Student: The target is a thioredoxin-like fold domain-containing protein from a Sphingomonadales bacterium: MPIESPKQKLYIELITGSSCPACVTIKERLKTIIDELNPEQINFQEIDVLEEIDYAVELGVINTPAIVLNGKLAFSAVPSLKKLRNTLQDYLK

The starting design is an 85-residue minibinder: QEEFERFRSYREFLRYYWRRNRRKRRKLRRAFKRIFESPDEEAIREARELRQEFKAEPGEVPEELIELAEKLYRLVARKISRLSQ

This is the structural model for those sequences.
Amino acid sequence: MPIESPKQKLYIELITGSSCPACVTIKERLKTIIDELNPEQINFQEIDVLEEIDYAVELGVINTPAIVLNGKLAFSAVPSLKKLRNTLQDYLK
Amino acid sequence: QEEFERFRSYREFLRYYWRRNRRKRRKLRRAFKRIFESPDEEAIREARELRQEFKAEPGEVPEELIELAEKLYRLVARKISRLSQ
């Protein structure tokens, strides 16, 4: 039985650290926005910056939390809710 | 998507290398951690020393990891430059 693997349009990676108080809040905000937009087309993963050092260095991550969209660093500081929502919507159009 | 798959392959390589080189892994992780916890002149010095250590080990450190140490040093410098603005 073949299982269709629907291609997701947006891959969100939240880069977190061991000392990242804002990470809990931004994670919950991302989950809420994902549910508002289109959870079937969005893949969300949390990545510990210290476990993925090679990836973080290649992306140029120097702050946590950082938000990576489709493999590219999109926010290196916590964005406003409006900016976050609008950016994610643009990736889904 | 191409970058996503290349990253997973590179991550597997790094896991293999780091299992055999725990001391180097600790040093790299500590130097990188300084970017987020204590980005000061000591962090630059530590990153510079790590870069020198990786370059000085003939045949022991893969070129990709020497490049990683160089990029890490540049990230530390960039972080400190931004904080001084």

How does it sit?

Tutor: Binder helices 2 and 4 cover a nonpolar target patch including Val49, Ile53, Val57 and Ile62, while helix 1 lies along the target's Glu52, Asp54 and Tyr55. All structures and binding effects here are computed, not measured.

Student: The first design mutates Phe4, Lys33 and Glu37 to Gln, and Arg78 to Lys. In order, these graze target Glu13, pack on Leu50, and hydrogen-bond to Ser18 and the Gly60 backbone. Is that tolerated?

Tutor: No, predicted affinity drops sharply. No reliable pose emerges, and no single mutation can be blamed.

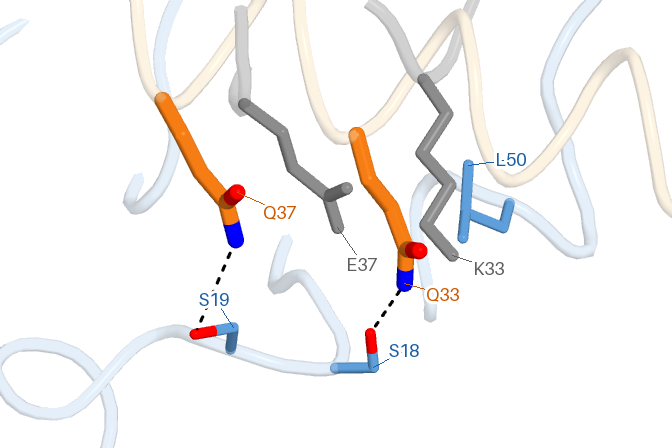
Lys33 and Glu37 to Gln near target Ser18, Ser19 and Leu50, with old side chains gray, new ones orange and target residues blue. Here and below, any dashes link polar atoms that lie close in one sampled model; the text counts only contacts that most of the models share.

Student: Next come Arg11 to Lys, Leu28 and Leu68 to Ile, and Lys71 to Glu. The leucines touch target Ile53, Asp54 and Val57; Arg11 and Lys71 pair with target Glu52 and Glu58. How does predicted affinity change?

Tutor: It falls steeply, leaving the placement uncertain. Charge repulsion between the new Glu71 and target Glu58 may contribute.

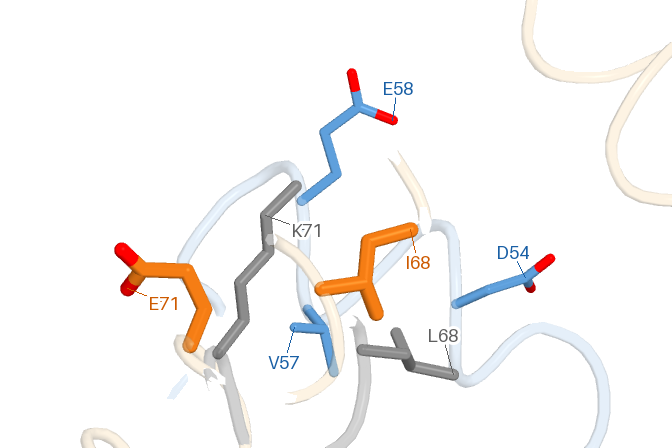
Leu68 to Ile and Lys71 to Glu, with target Asp54, Val57 and Glu58.

Student: Do Arg11 to Lys and Glu37 to Lys, at the contacts with target Glu52 and Ser18, improve binding?

Tutor: No, predicted binding worsens, with no dependable pose. Lysine keeps arginine's charge but not its reach, though either mutation could be responsible.

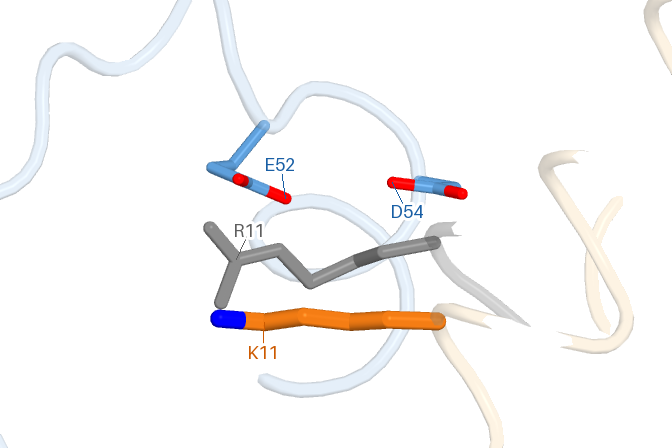
Arg11 to Lys, with target Glu52 and Asp54.

Student: Tyr10 rests on target Asp54. Is Tyr10 to Arg tolerated?

Tutor: Yes, with predicted affinity essentially unchanged. Arg10 forms a salt bridge with target Glu58, perhaps just offsetting the lost packing. The starting design remains the current lead.

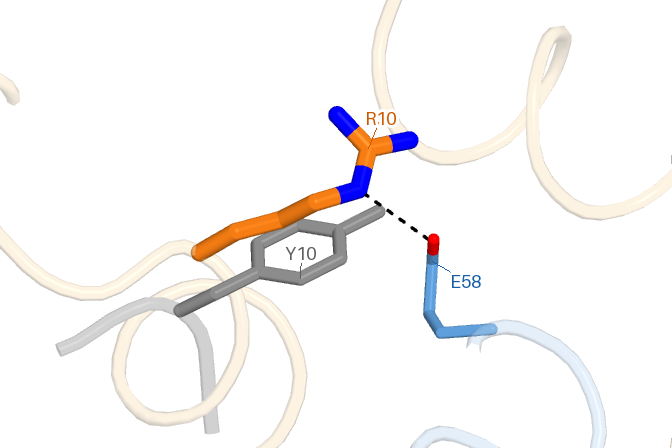
Tyr10 to Arg, overlaid near target Glu58.

Student: Lys71 packs on target Val57 and pairs with Glu58. What does Lys71 to Leu do?

Tutor: Predicted affinity plunges, and the model cannot settle on a pose. Leucine offers packing but no charge, suggesting that the salt bridge matters.

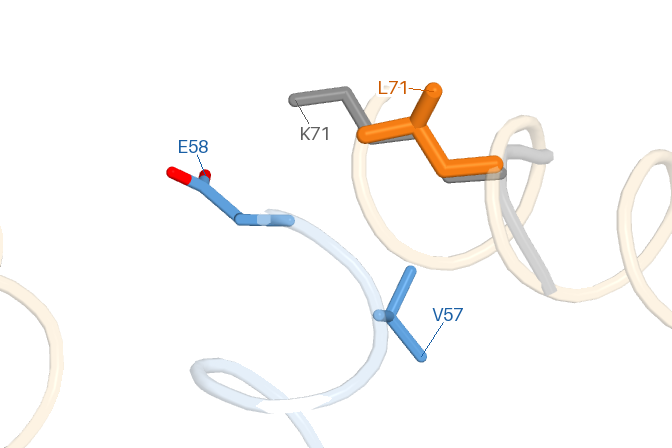
Lys71 to Leu, with target Val57 and Glu58.

Student: Do Arg11 to Val and Phe36 to Ile help? Arg11 pairs with target Glu52, and Phe36 covers target Val49 and Val61 through Thr64.

Tutor: No, predicted binding is far worse, without a trustworthy pose. Valine cannot form the salt bridge, and isoleucine probably covers less than the ring.

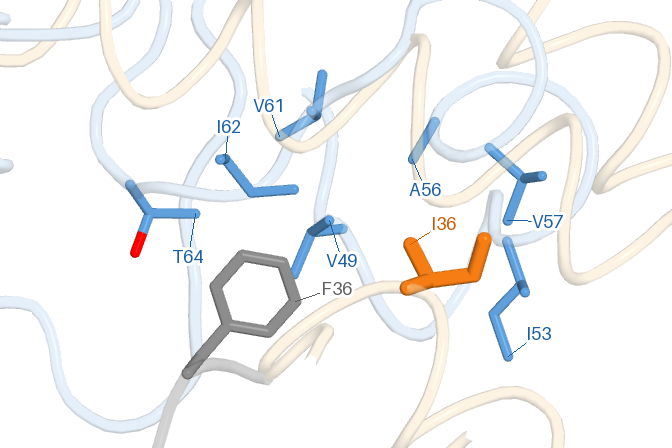
Phe36 to Ile, overlaid near target Val49, Val61, Ile62 and Thr64.

Student: Are Gln1 to Phe, Arg29 to Ile, Lys79 to Leu and Arg82 to Glu tolerated? Gln1 has no steady partner. Arg29 meets target Leu50, Glu51 and Ile53, Lys79 hydrogen-bonds to target Ile62 and Asn63, and Arg82 brushes Ile62.

Tutor: No, much predicted affinity is lost and the docking becomes unclear. Stripping positive charge plausibly hurts against this acidic face.

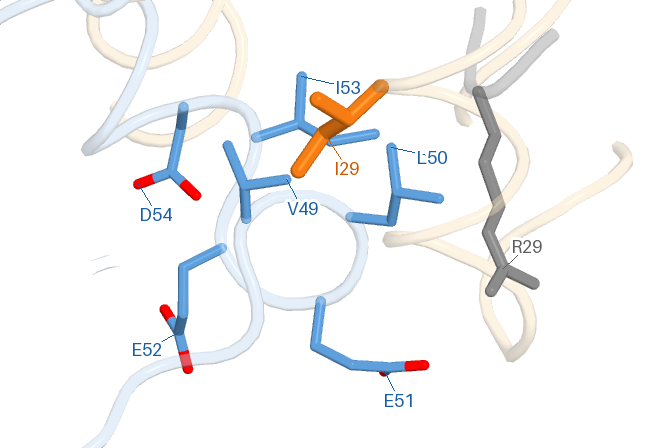
Arg29 to Ile, overlaid near target Leu50, Glu51 and Ile53.

Student: Phe7 and Leu14 pack on target Tyr55 and Asp54, respectively. What follows from Phe7 to Thr and Leu14 to Met?

Tutor: Predicted affinity rises, and this becomes the current lead. Both positions keep their partners, so the contacts don't explain the gain.

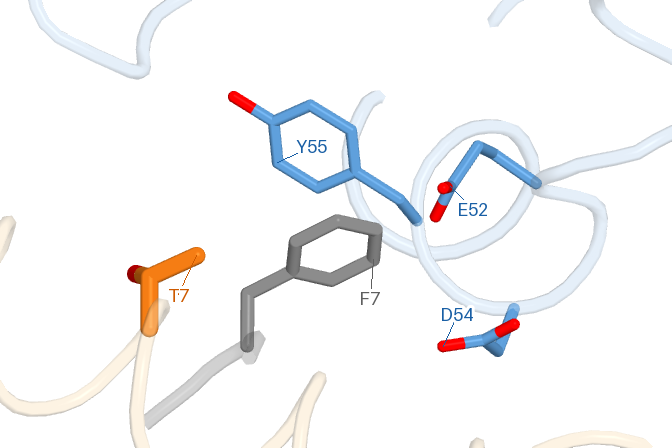
Phe7 to Thr, with target Glu52, Asp54 and Tyr55.

Student: Do Gln1 to Ile and Leu68 to Ser improve binding? Only Leu68 has steady contacts, with target Asp54 and Val57.

Tutor: No, predicted binding is much weaker, and no pose is convincing. Small, polar serine probably leaves target Val57 poorly covered.

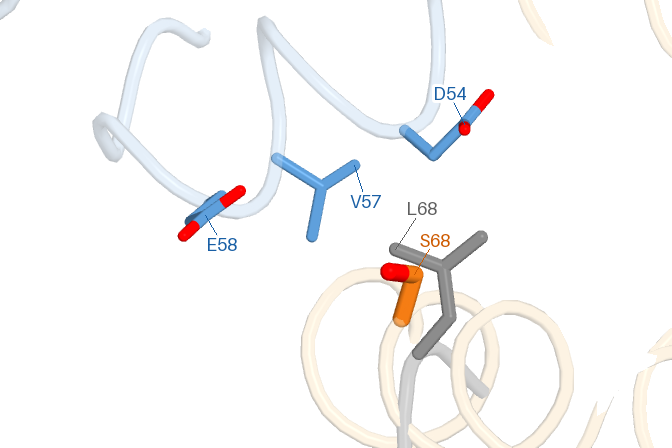
Leu68 to Ser, with target Asp54, Val57 and Glu58.

Student: Phe32 sits against target Val49, Ile53, Ala56 and Val57, and Ile35 against Ile62. Are Phe32 to Trp and Ile35 to Phe tolerated?

Tutor: No, predicted affinity declines. Both keep their partners, and Trp32 adds target Leu50 and a hydrogen bond to the Val49 backbone, but binder Lys79 stops packing on target Ile62. The larger rings may crowd the interface.

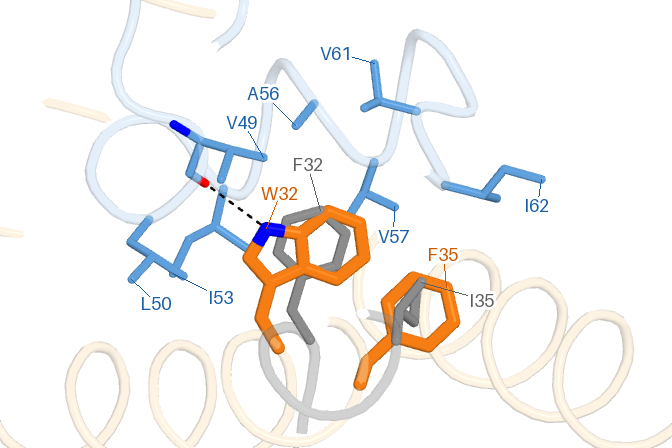
Phe32 to Trp and Ile35 to Phe, with target Val49, Ile53, Val57 and Ile62.

Student: Arg11 now pairs with target Glu13 and Glu52 and touches Tyr55, while Lys33 rests on target Leu50. What about Arg11 to Asn with Lys33 to Leu?

Tutor: Predicted affinity falls a long way. The packing survives, but position 11's salt bridges vanish, as does binder Arg29's with target Glu51. Lost charge pairing is the likely cost.

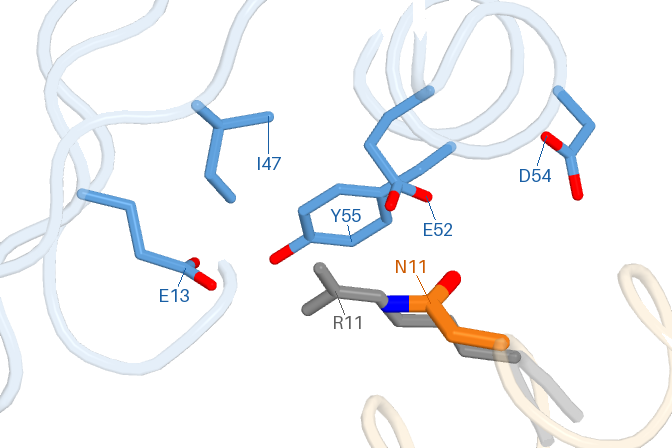
Arg11 to Asn, with target Glu13, Glu52 and Tyr55.

Student: Does Phe32 to Tyr, against target Val49, Ile53, Ala56 and Val57, improve binding?

Tutor: Yes, in the prediction, making it the current lead. The ring keeps its packing, and the hydroxyl adds a hydrogen bond to the target's Val61 backbone, a plausible source of the gain. Binder Trp18 also picks up target Ile53 and Asp54.

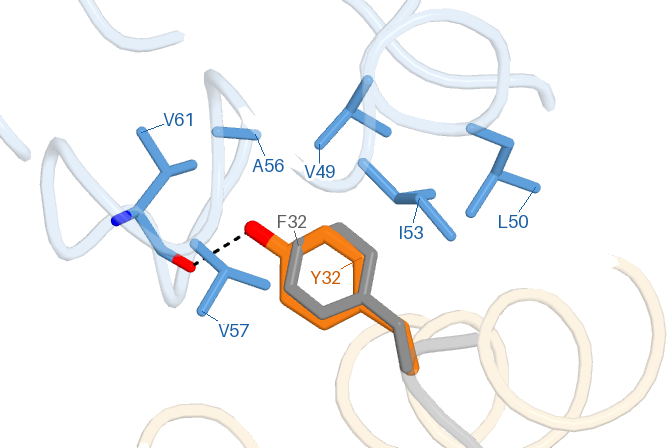
Phe32 to Tyr, with target Val49, Ile53, Val57 and Val61.

Student: Is Met14 to Tyr, beside target Asp54, tolerated together with Tyr32 to Phe, at that Val61 bond?

Tutor: Yes, predicted affinity barely moves, and the current lead stays. Tyr14 still touches target Asp54, and Phe32 packs without the bond. Either that bond is a modest help or Tyr14 compensates.

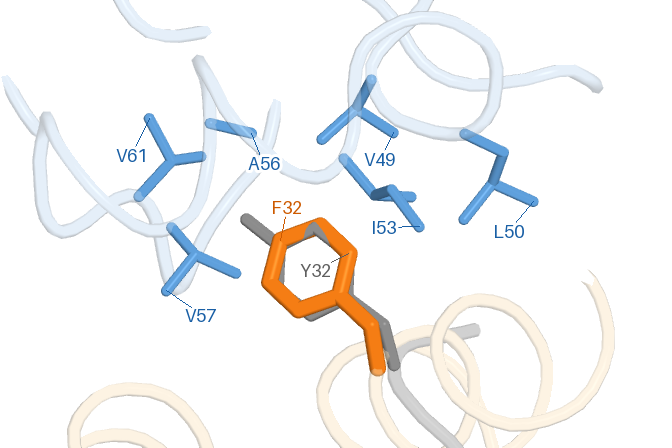
Tyr32 to Phe, with target Ile53, Val57 and Val61.

Student: Now take Arg11 to Trp, Leu28 to Gln, Tyr32 to Phe and Leu68 to Glu. Leu28 only skims target Ile53; the others contact target residues including Glu52, Val61 and Asp54, respectively. What happens?

Tutor: Predicted affinity drops heavily, with no clear binding mode. Losing Arg11's charge and putting an acid beside target Asp54 are both suspects.

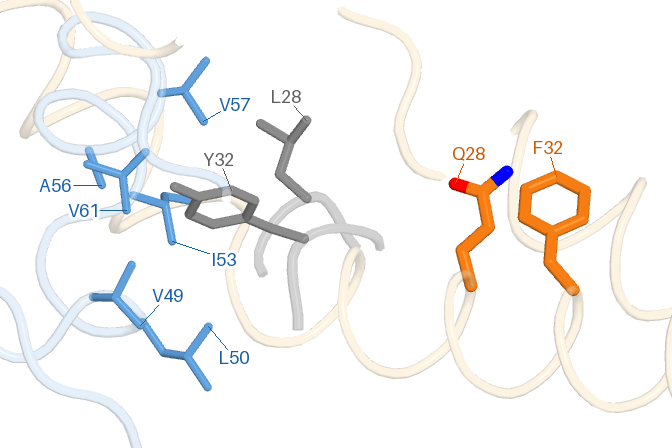
Tyr32 to Phe and Leu28 to Gln, overlaid near target Leu50, Ile53 and Val61.

Student: Thr7 touches target Tyr55. Does Thr7 to Arg help?

Tutor: No, it's predicted to be roughly neutral and isn't kept. Arg7 retains target Tyr55, reaches Leu59 and hydrogen-bonds to the Gly71 backbone, so extra contacts need not pay.

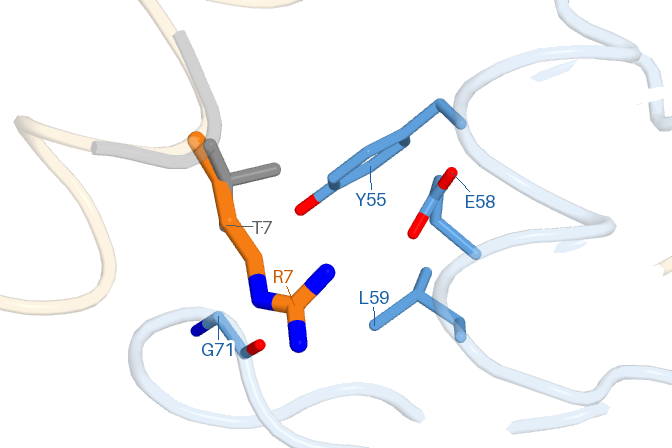
Thr7 to Arg, with target Tyr55, Leu59 and Gly71.

Student: Are Glu3 to Lys, Arg29 to Lys, Tyr32 to Phe and Leu68 to Phe tolerated? Glu3 touches target Lys72, Arg29 and Tyr32 bond to the target backbone at Leu50 and Val61, and Leu68 packs on target Asp54 and Val57.

Tutor: No, the predicted loss is large. Lys3 has no steady partner, and both backbone bonds go. Phe68 adds target Ile53, but binder Trp18 and Ile35 lose their packing, perhaps displaced by the extra bulk.

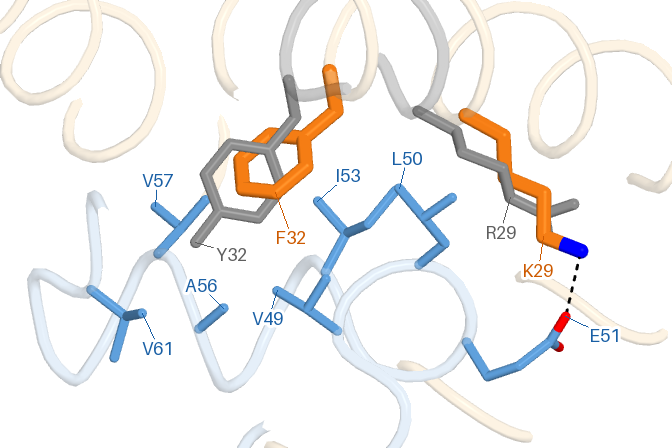
Tyr32 to Phe and Arg29 to Lys, with target Leu50, Glu51 and Val61.

Student: Arg25 bonds to the target's Glu51 backbone, and Tyr32 fills the nonpolar patch. What do Arg25 to Phe and Tyr32 to Lys do?

Tutor: Predicted affinity falls sharply, and the pose is unresolved. Burying a charge among nonpolar side chains is probably costly, although Phe25 may share the blame.

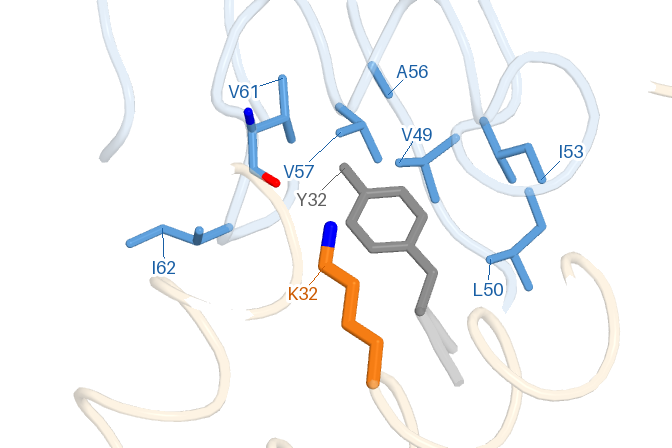
Tyr32 to Lys, overlaid near target Val49, Ile53 and Val57.

Student: Do Thr7 to Arg and Leu72 to Ile, which touch target Tyr55 and Val57 respectively, improve binding?

Tutor: Yes, predicted binding strengthens, giving a new current lead. Arg7 bonds to the target's Gly71 backbone. Ile72 stays on target Val57, joined by binder Lys71. Since Arg7 alone is neutral, the gain likely comes from Ile72 or the pairing.

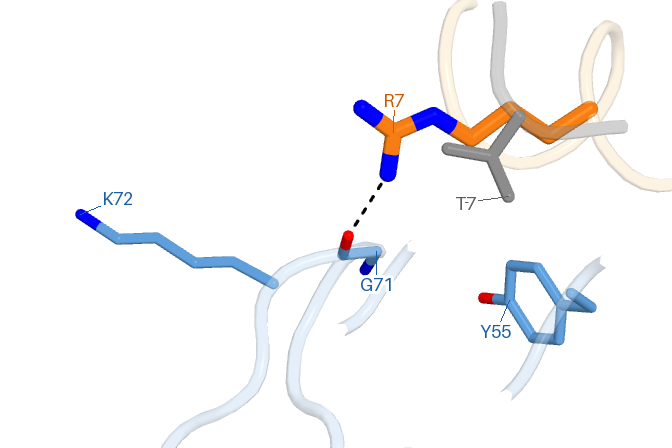
Thr7 to Arg, with target Tyr55, Gly71 and Lys72.

Student: Are Glu3 to Trp, Phe4 to Arg, Trp18 to Ala and Arg78 to Leu tolerated? Glu3 now lacks a steady partner. Phe4 touches target Tyr11 and Glu13, Trp18 target Ile53 and Asp54, and Arg78 grazes target Gly60 and Ile62.

Tutor: Yes, and predicted affinity even improves, so all are kept. Trp3 packs on target Tyr11, Asn70 and Gly71, Arg4 on Tyr11, and Leu78 on Ile62. Ala18 has no steady contact, and binder Arg7 leaves target Gly71. The new packing may outweigh the losses, but no mutation is isolated.

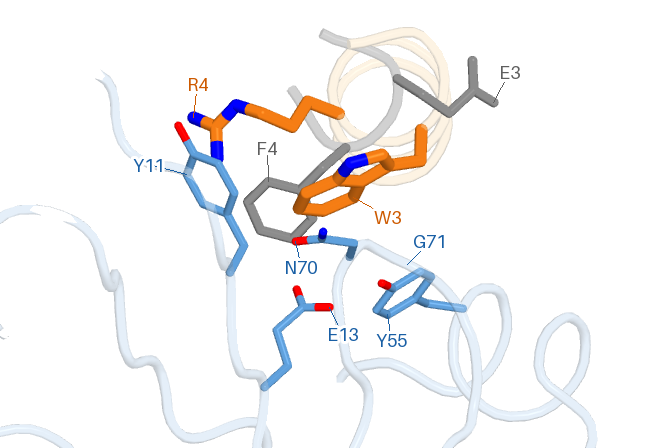
Phe4 to Arg and Glu3 to Trp, with target Tyr11, Glu13, Asn70 and Gly71.

Student: Which design is best overall?

Tutor: That last one, predicted to bind far better than the start, with a confidently modelled interface: QEWRERRRSYREFMRYYARRNRRKRRKLRRAYKRIFESPDEEAIREARELRQEFKAEPGEVPEELIELAEKIYRLVALKISRLSQ

It carries Trp3, Arg4, Arg7, Met14, Ala18, Tyr32, Ile72 and Leu78.

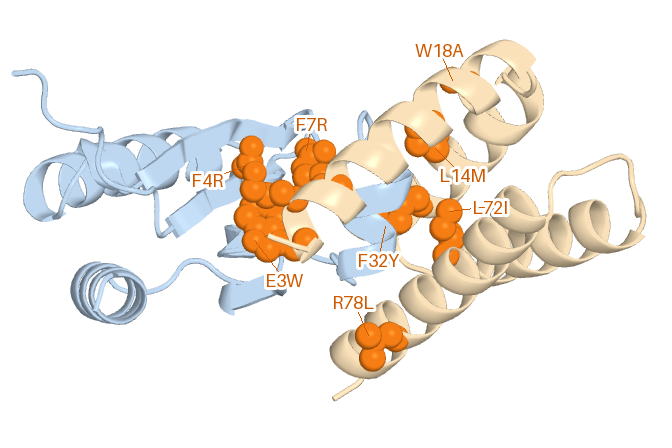
The final complex, with the target pale blue, the binder pale orange and side chains that differ from the start as orange spheres.

Student: What does this target want from a binder?

Tutor: The predictions favor a nonpolar center ringed by positive charge. Binder positions 32 and 36 suit aromatics, with Tyr32 also bonding to the target backbone. Aliphatic side chains at binder 35, 68, 72, 75 and 78 cover target Val57 and Ile62, and Trp3 extends the contact to target Tyr11.

Around them, binder Arg7 pairs with target Glu13 and Glu52, Arg11 with Glu52, and Lys71 with Glu58, while binder Arg29 and Lys79 bond to the target backbone.

The clearest thing to avoid is removing Lys71's charge. Replacing Arg11 or Leu68, shrinking Phe36, putting a charge at 32 and enlarging both 32 and 35 are also disfavored, though that evidence comes only from combined mutations.